Editing a minibinder against a PadR family regulator

The target is a PadR family transcriptional regulator from Faecalibaculum rodentium, or possibly one domain of it.

Target sequence: MYENDLPLTESMFYILLALHEPRHGYAITQAVEQMTCSRVKLGAGTLYGALKTMQKKGWIEPCGEAPGSRGKKEYRLTREGSEVFEAETERMKEALKNAERVL

Starting binder, 89 residues: GLSRRRTVEIFIAAFDRRAERFNPEEYEDDFYDYAVGALRREARDEREVYEALLEELEDMIDMYGDDEEMASLVRMLRRLRRRVRRRLQ

The site on the target takes in a helix running from A44 to K52, another helix bearing G25, Y26 and E33, and nearby loops that include H24, K41 and K73. Nothing here is measured: every structure and outcome is a prediction. All edits are to the binder, and each design is compared with the parent sequence, the best one up to that point.

The first edit, D66→G, removes a loop aspartate that only grazes target G71, K72 and K73. It is predicted to be advantageous and enters the parent sequence. The glycine makes equally faint contact, with target R70 to K72, so the contacts offer no explanation; greater backbone freedom in the loop is one possibility.

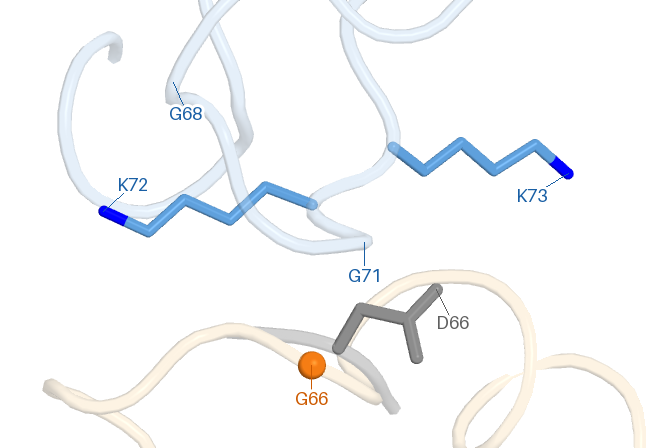
D66→G near target G71, K72 and K73, with the old side chain gray, the new one orange and target residues blue. These views use one predicted model apiece and draw its polar contacts as dashes; the discussion ignores those that don't recur across predictions.

Next come two loop edits, E20→L and E69→G. E20 has no lasting contact, while E69 rests on target Y26 and forms a salt bridge with target K72. The pair is predicted to be tolerated, and the parent sequence stays. L20 brushes target G43 and A44, and G69 keeps only a trace of the Y26 contact. The salt bridge seems dispensable.

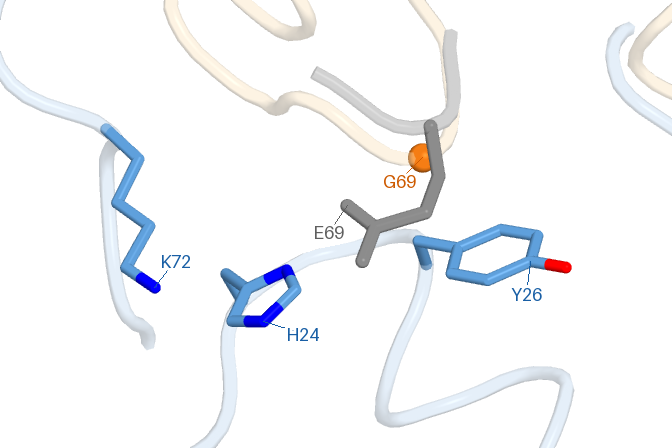
E69→G beside target H24, Y26 and K72.

In helix 1, V8→R and I12→V replace a valine lying against target K52 and an isoleucine covering target G45 and G49. The modelled interaction gets stronger, and both edits are kept. R8 reaches target Y48 as well as K52, despite sharing the lysine's charge. V12 still covers G45, and binder D16 gains a hydrogen bond to that glycine's backbone. A smaller side chain may let the helices sit closer, though neither edit can be credited alone.

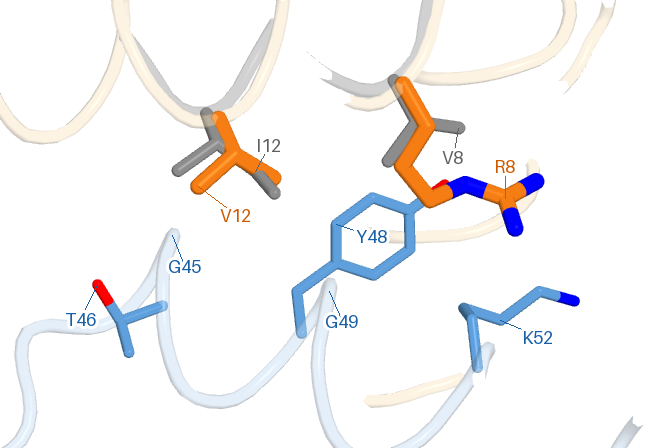
I12→V and V8→R facing target G45, Y48, G49 and K52.

F15→Y and E68→L change a helix 1 ring resting on target G45 and a loop glutamate that skims target K72. This design is predicted to be damaging and is dropped. Y15 touches target A44 as well as G45, L68 hardly meets target R70, and binder D16 loses contact with target G43. The added hydroxyl may lack a partner, but the cause is unclear.

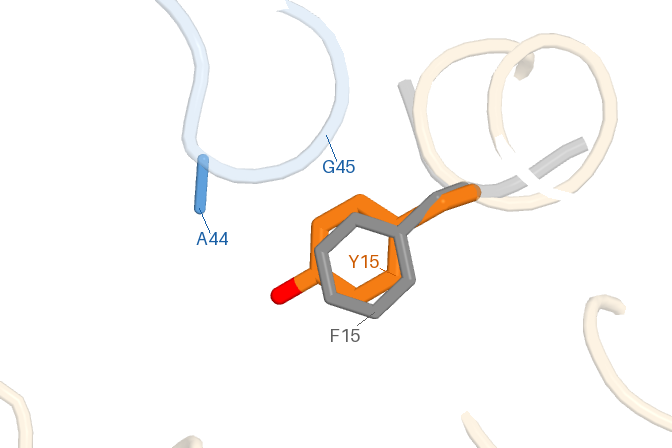
F15→Y over target A44 and G45.

The following design combines F22→Y, Y64→F and E69→G. F22 has no stable contact, and E69 lies on target Y26 and pairs with K72. Y64, in helix 3, presses on target A44, L47 and Y48 and hydrogen-bonds to the backbone at A44 and Y48. The modelled interaction is about unchanged, so none is adopted. Y22 finds no partner and G69 gives up the salt bridge. F64 sits against target L47, Y48 and L51, where nonpolar contact may offset the missing hydrogen bonds.

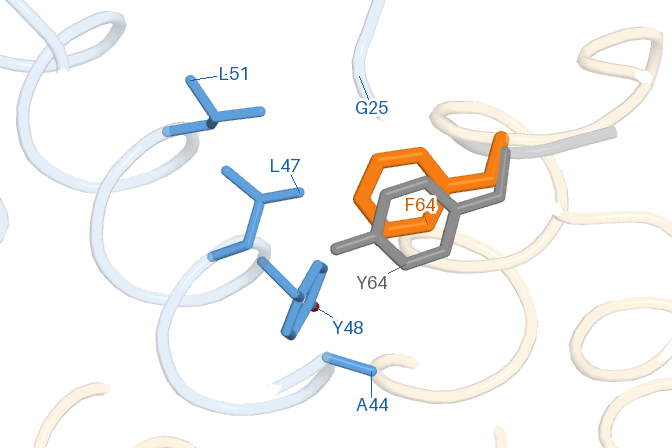
Y64→F among target A44, L47, Y48 and L51.

D16→L is paired with E69→M, again replacing the glutamate at target Y26 and K72. D16, in helix 1, touches target G43 and hydrogen-bonds to the G45 and T46 backbone and the T46 side chain. The modelled interaction gets much weaker, and the design is discarded. The binder shifts position, with L16 scarcely reaching T46 and M69 still on Y26. Since earlier designs cope without E69, the likelier cause is leucine's inability to satisfy the polar groups at the start of the target helix.

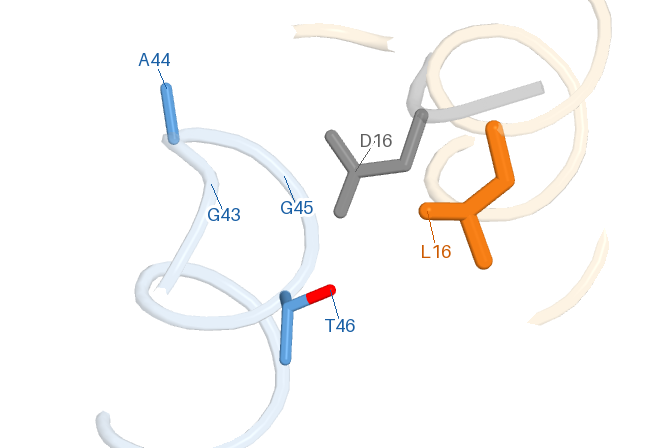
D16→L next to target G43, G45 and T46.

E20→L, Y64→F and E69→G now appear together. In the parent sequence E20 is free, Y64 bonds to the backbone of target A44 and Y48, and E69 meets target Y26 and K72. The combination is predicted to be advantageous, and all three carry forward. F64 lies against target L47, Y48 and L51, and G69 barely reaches Y26. L20 forms a backbone-to-backbone hydrogen bond with target A44, while binder R21 engages target E33 and K41 and binder F22 settles on Y26. The gain plausibly comes from this loop joining the interface, although no single edit accounts for it.

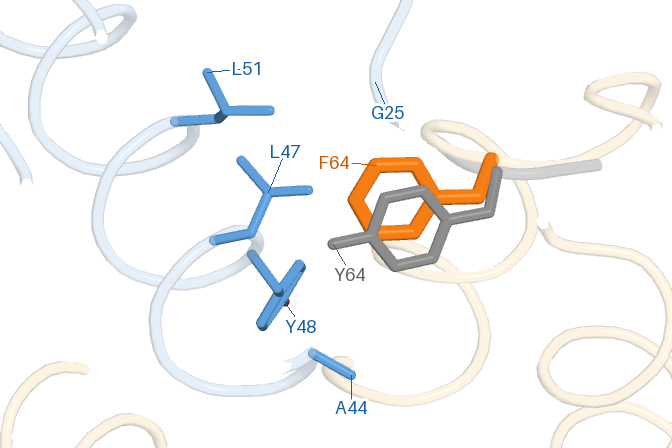
Y64→F against target L47, Y48 and L51.

R8→Q and F64→Y alter the arginine lying along target Y48 and K52 and the ring against target L47, Y48 and L51. The modelled interaction gets weaker, so the parent sequence stands. Q8 hydrogen-bonds to target T53 and the G49 backbone, and Y64 recovers its backbone bonds but leaves L51. Binder F15 and L73 both lose target A44, suggesting that the new polar contacts do not repay looser packing.

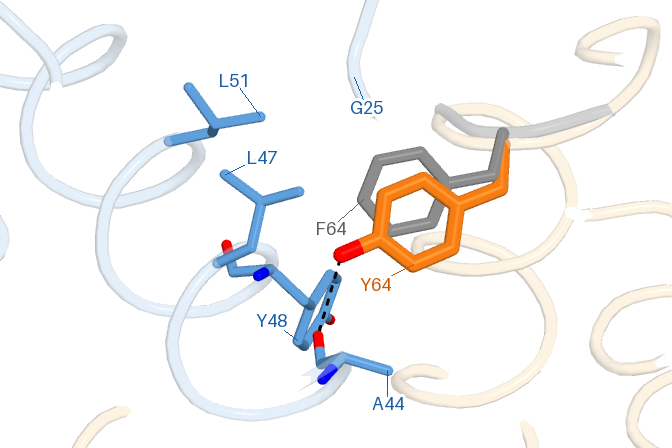
F64→Y beside target A44, L47, Y48 and L51.

The next edits are R21→M, E56→I and M63→A. R21 forms a salt bridge with target E33, touches K41 and bonds to the L42 backbone. In helix 3, E56 hydrogen-bonds to target Y48, and M63 covers target Y48, L51 and K52. Together they are predicted to be severely damaging and are rejected. M21 moves to target G43 and A44, I56 merely leans on Y48, and A63 hardly reaches the target. Both the polar pairings and the lost bulk could matter.

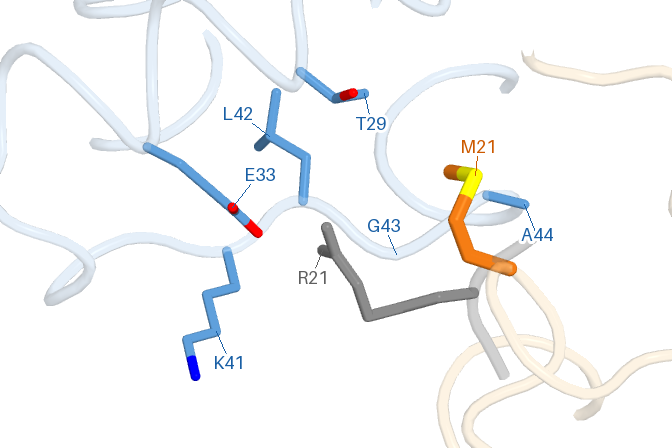
R21→M near target E33, K41, L42, G43 and A44.

Another design joins F22→D, M63→A and G69→D. F22 now nestles among target Y26, T29, A44 and L47, M63 spans target Y48, L51 and K52, and G69 just brushes Y26. A much weaker modelled interaction follows, and the edits are abandoned. D69 touches Y26, but D22 holds no contact and A63 only skims target K73 and Y75. Uncovering two largely nonpolar patches is a likely cost.

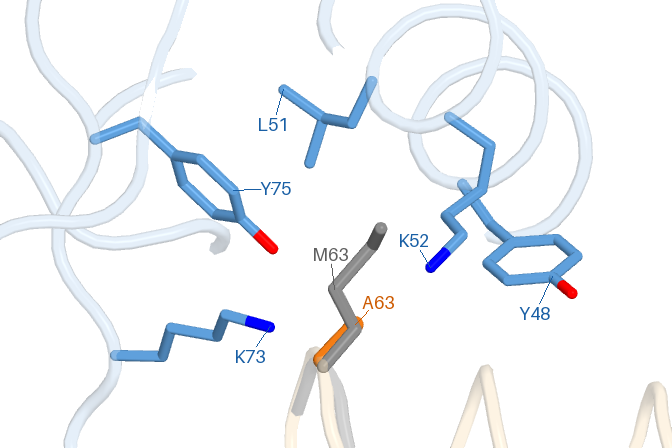
M63→A facing target Y48, L51, K52, K73 and Y75.

D16→N changes the aspartate whose remaining contact is a hydrogen bond to target T46. The edit is predicted to be tolerated, though it is not retained. Asparagine keeps that bond, which suggests that the position needs a polar group more than a charge.

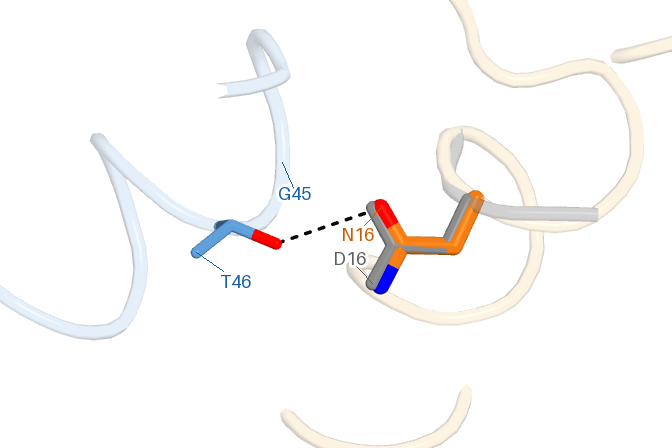
D16→N by target G45 and T46.

F22→Y adds a hydroxyl to the ring that sits among target Y26, T29, A44 and L47. The modelled interaction holds about steady, and the parent sequence keeps F22. Tyrosine gives up L47 but bonds to the backbone of target L42 and G43, apparently an even trade that preserves most of the aromatic packing.

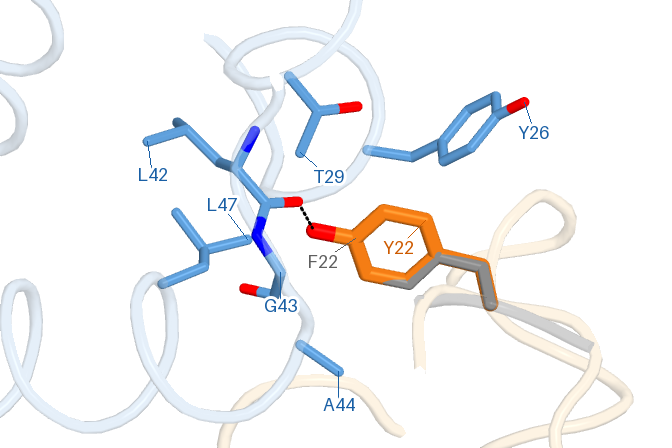
F22→Y amid target Y26, T29, L42, G43, A44 and L47.

E56→I, on its own, replaces the glutamate that hydrogen-bonds to target Y48. It is predicted to be highly damaging and is set aside. Isoleucine touches the tyrosine and binder D59 takes over the hydrogen bond, but binder F11 loses Y48 and binder M60 loses target A44. E56 probably holds the tyrosine where its neighbours can pack well. This edit could by itself explain the earlier loss with R21→M and M63→A.

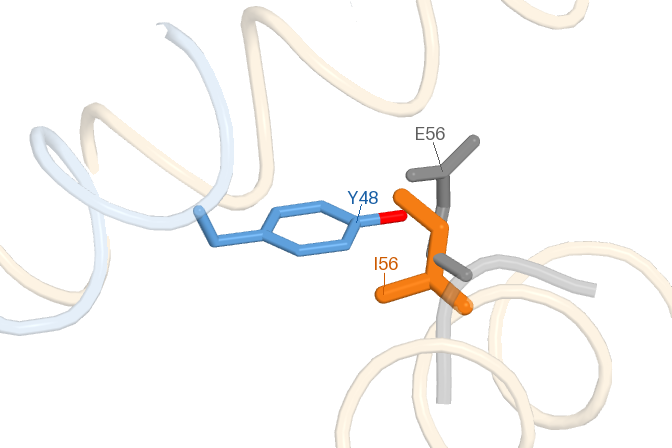
E56→I at target Y48.

With V12→S, a hydroxyl-bearing side chain replaces the valine over target G45. The modelled interaction gets weaker, and valine stays. Serine keeps the contact and adds a hydrogen bond to the G45 backbone, yet the flat surface at this glycine seems better served by nonpolar cover.

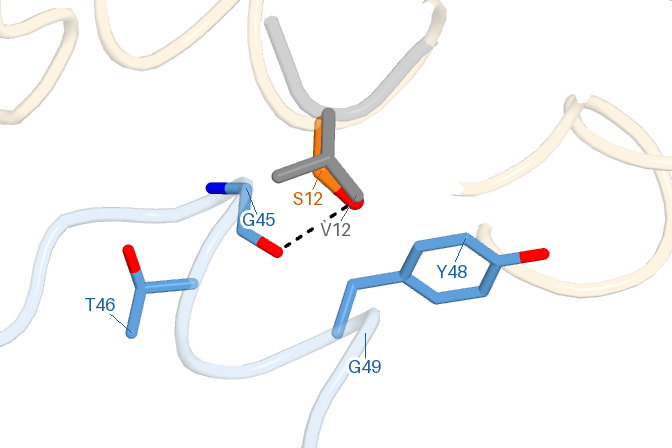
V12→S opposite target G45, T46, Y48 and G49.

D59→E lengthens a helix 3 acid that touches target Y48 and K52 and forms a salt bridge with the lysine. The change is predicted to be tolerated and leaves the parent sequence as it is. Glutamate retains the Y48 contact and the bridge, so the flexible lysine can presumably accommodate either length.

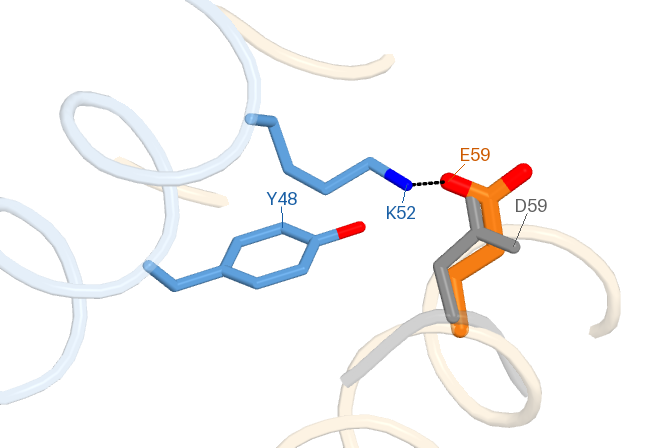
D59→E with target Y48 and K52.

L20→W, D62→N and F64→Y are made together. L20 bonds through its backbone to target A44, D62 pairs with target K73, and F64 contacts target L47, Y48 and L51. The set is predicted to be damaging and goes no further. W20 has no lasting contact, N62 loses the salt bridge, and Y64 again exchanges L51 for backbone hydrogen bonds. Any of these could contribute, though both designs that restore Y64 fare worse.

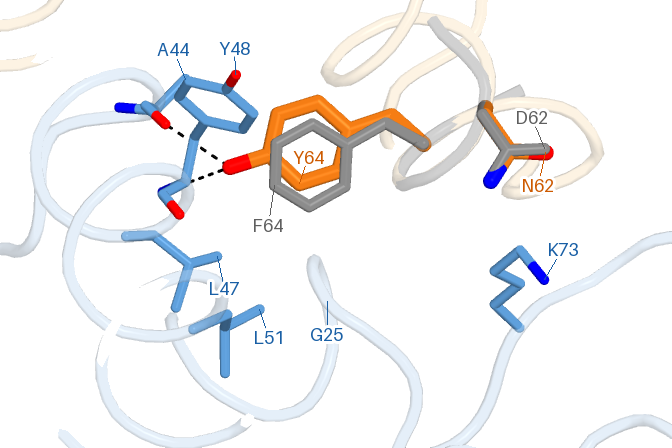
F64→Y and D62→N near target A44, L47, Y48, L51 and K73.

R8→K swaps the arginine along target Y48 and K52 for another long, basic residue. There is little change in the modelled interaction, and R8 remains. Lysine turns to hydrogen-bond with target T53, while binder E56 regains a salt bridge with K52. These may compensate for the packing it gives up.

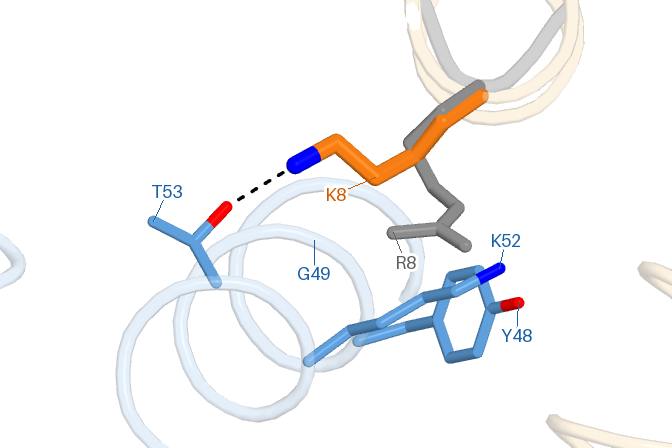
R8→K around target Y48, K52 and T53.

M70→E puts a charge in place of the loop methionine resting on target G25 and Y26. The modelled interaction gets far weaker, and the edit is not kept. Glutamate still touches Y26 but leaves G25. Binder F15 and L20 also lose target A44, and binder R21 loses its bridge to target E33. Methionine probably provides nonpolar support that keeps this side of the interface seated.

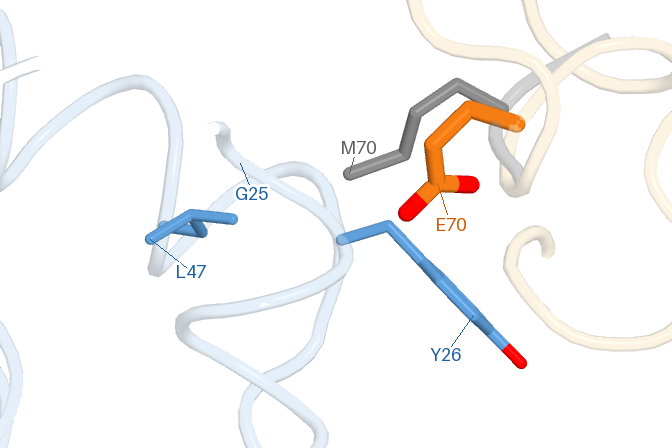
M70→E beside target G25, Y26 and L47.

The best design overall carries V8→R, I12→V, E20→L, Y64→F, D66→G and E69→G. Its modelled interaction is far stronger than that of the starting binder, and its interface is predicted with confidence.

Final sequence: GLSRRRTREIFVAAFDRRALRFNPEEYEDDFYDYAVGALRREARDEREVYEALLEELEDMIDMFGGDEGMASLVRMLRRLRRRVRRRLQ

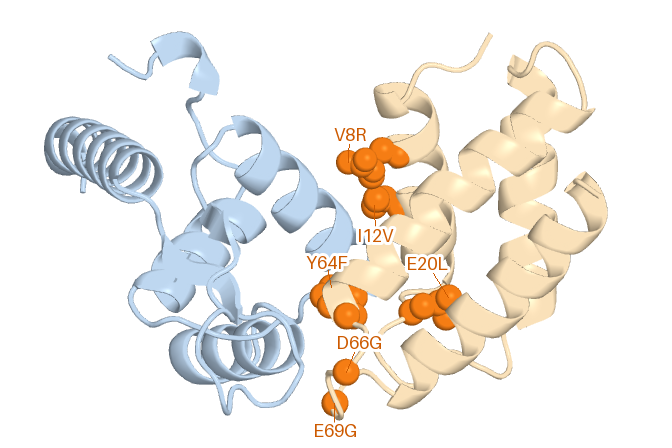
The final complex, with the target pale blue, the binder pale orange and side chains that differ from the start as orange spheres.

The predictions favor a binder that surrounds target Y48, with E56 supplying a hydrogen bond and F11, M60, M63 and F64 supplying nonpolar contact. They also favor valine at binder position 12 over target G45, methionine at 70 against target G25 and Y26, and an aromatic ring at 22, where phenylalanine and tyrosine serve equally.

Among the binder's polar positions, 16 suits aspartate or asparagine for target T46, 59 takes either acid for target K52, and 8 takes arginine or lysine. Glycine is favored at 66. The salt bridges from R21 to target E33 and from D62 to target K73, and the L20 backbone bond to target A44, belong to the best design, but their separate worth is unresolved.

The clearest things to avoid in the binder are isoleucine at 56, glutamate at 70 and serine at 12. Leucine at 16, aspartate at 22, alanine at 63 and a return to tyrosine at 64 also look unfavorable, though each appears only alongside other edits. On this target, an added hydrogen bond does not reliably make up for lost nonpolar contact in the predictions.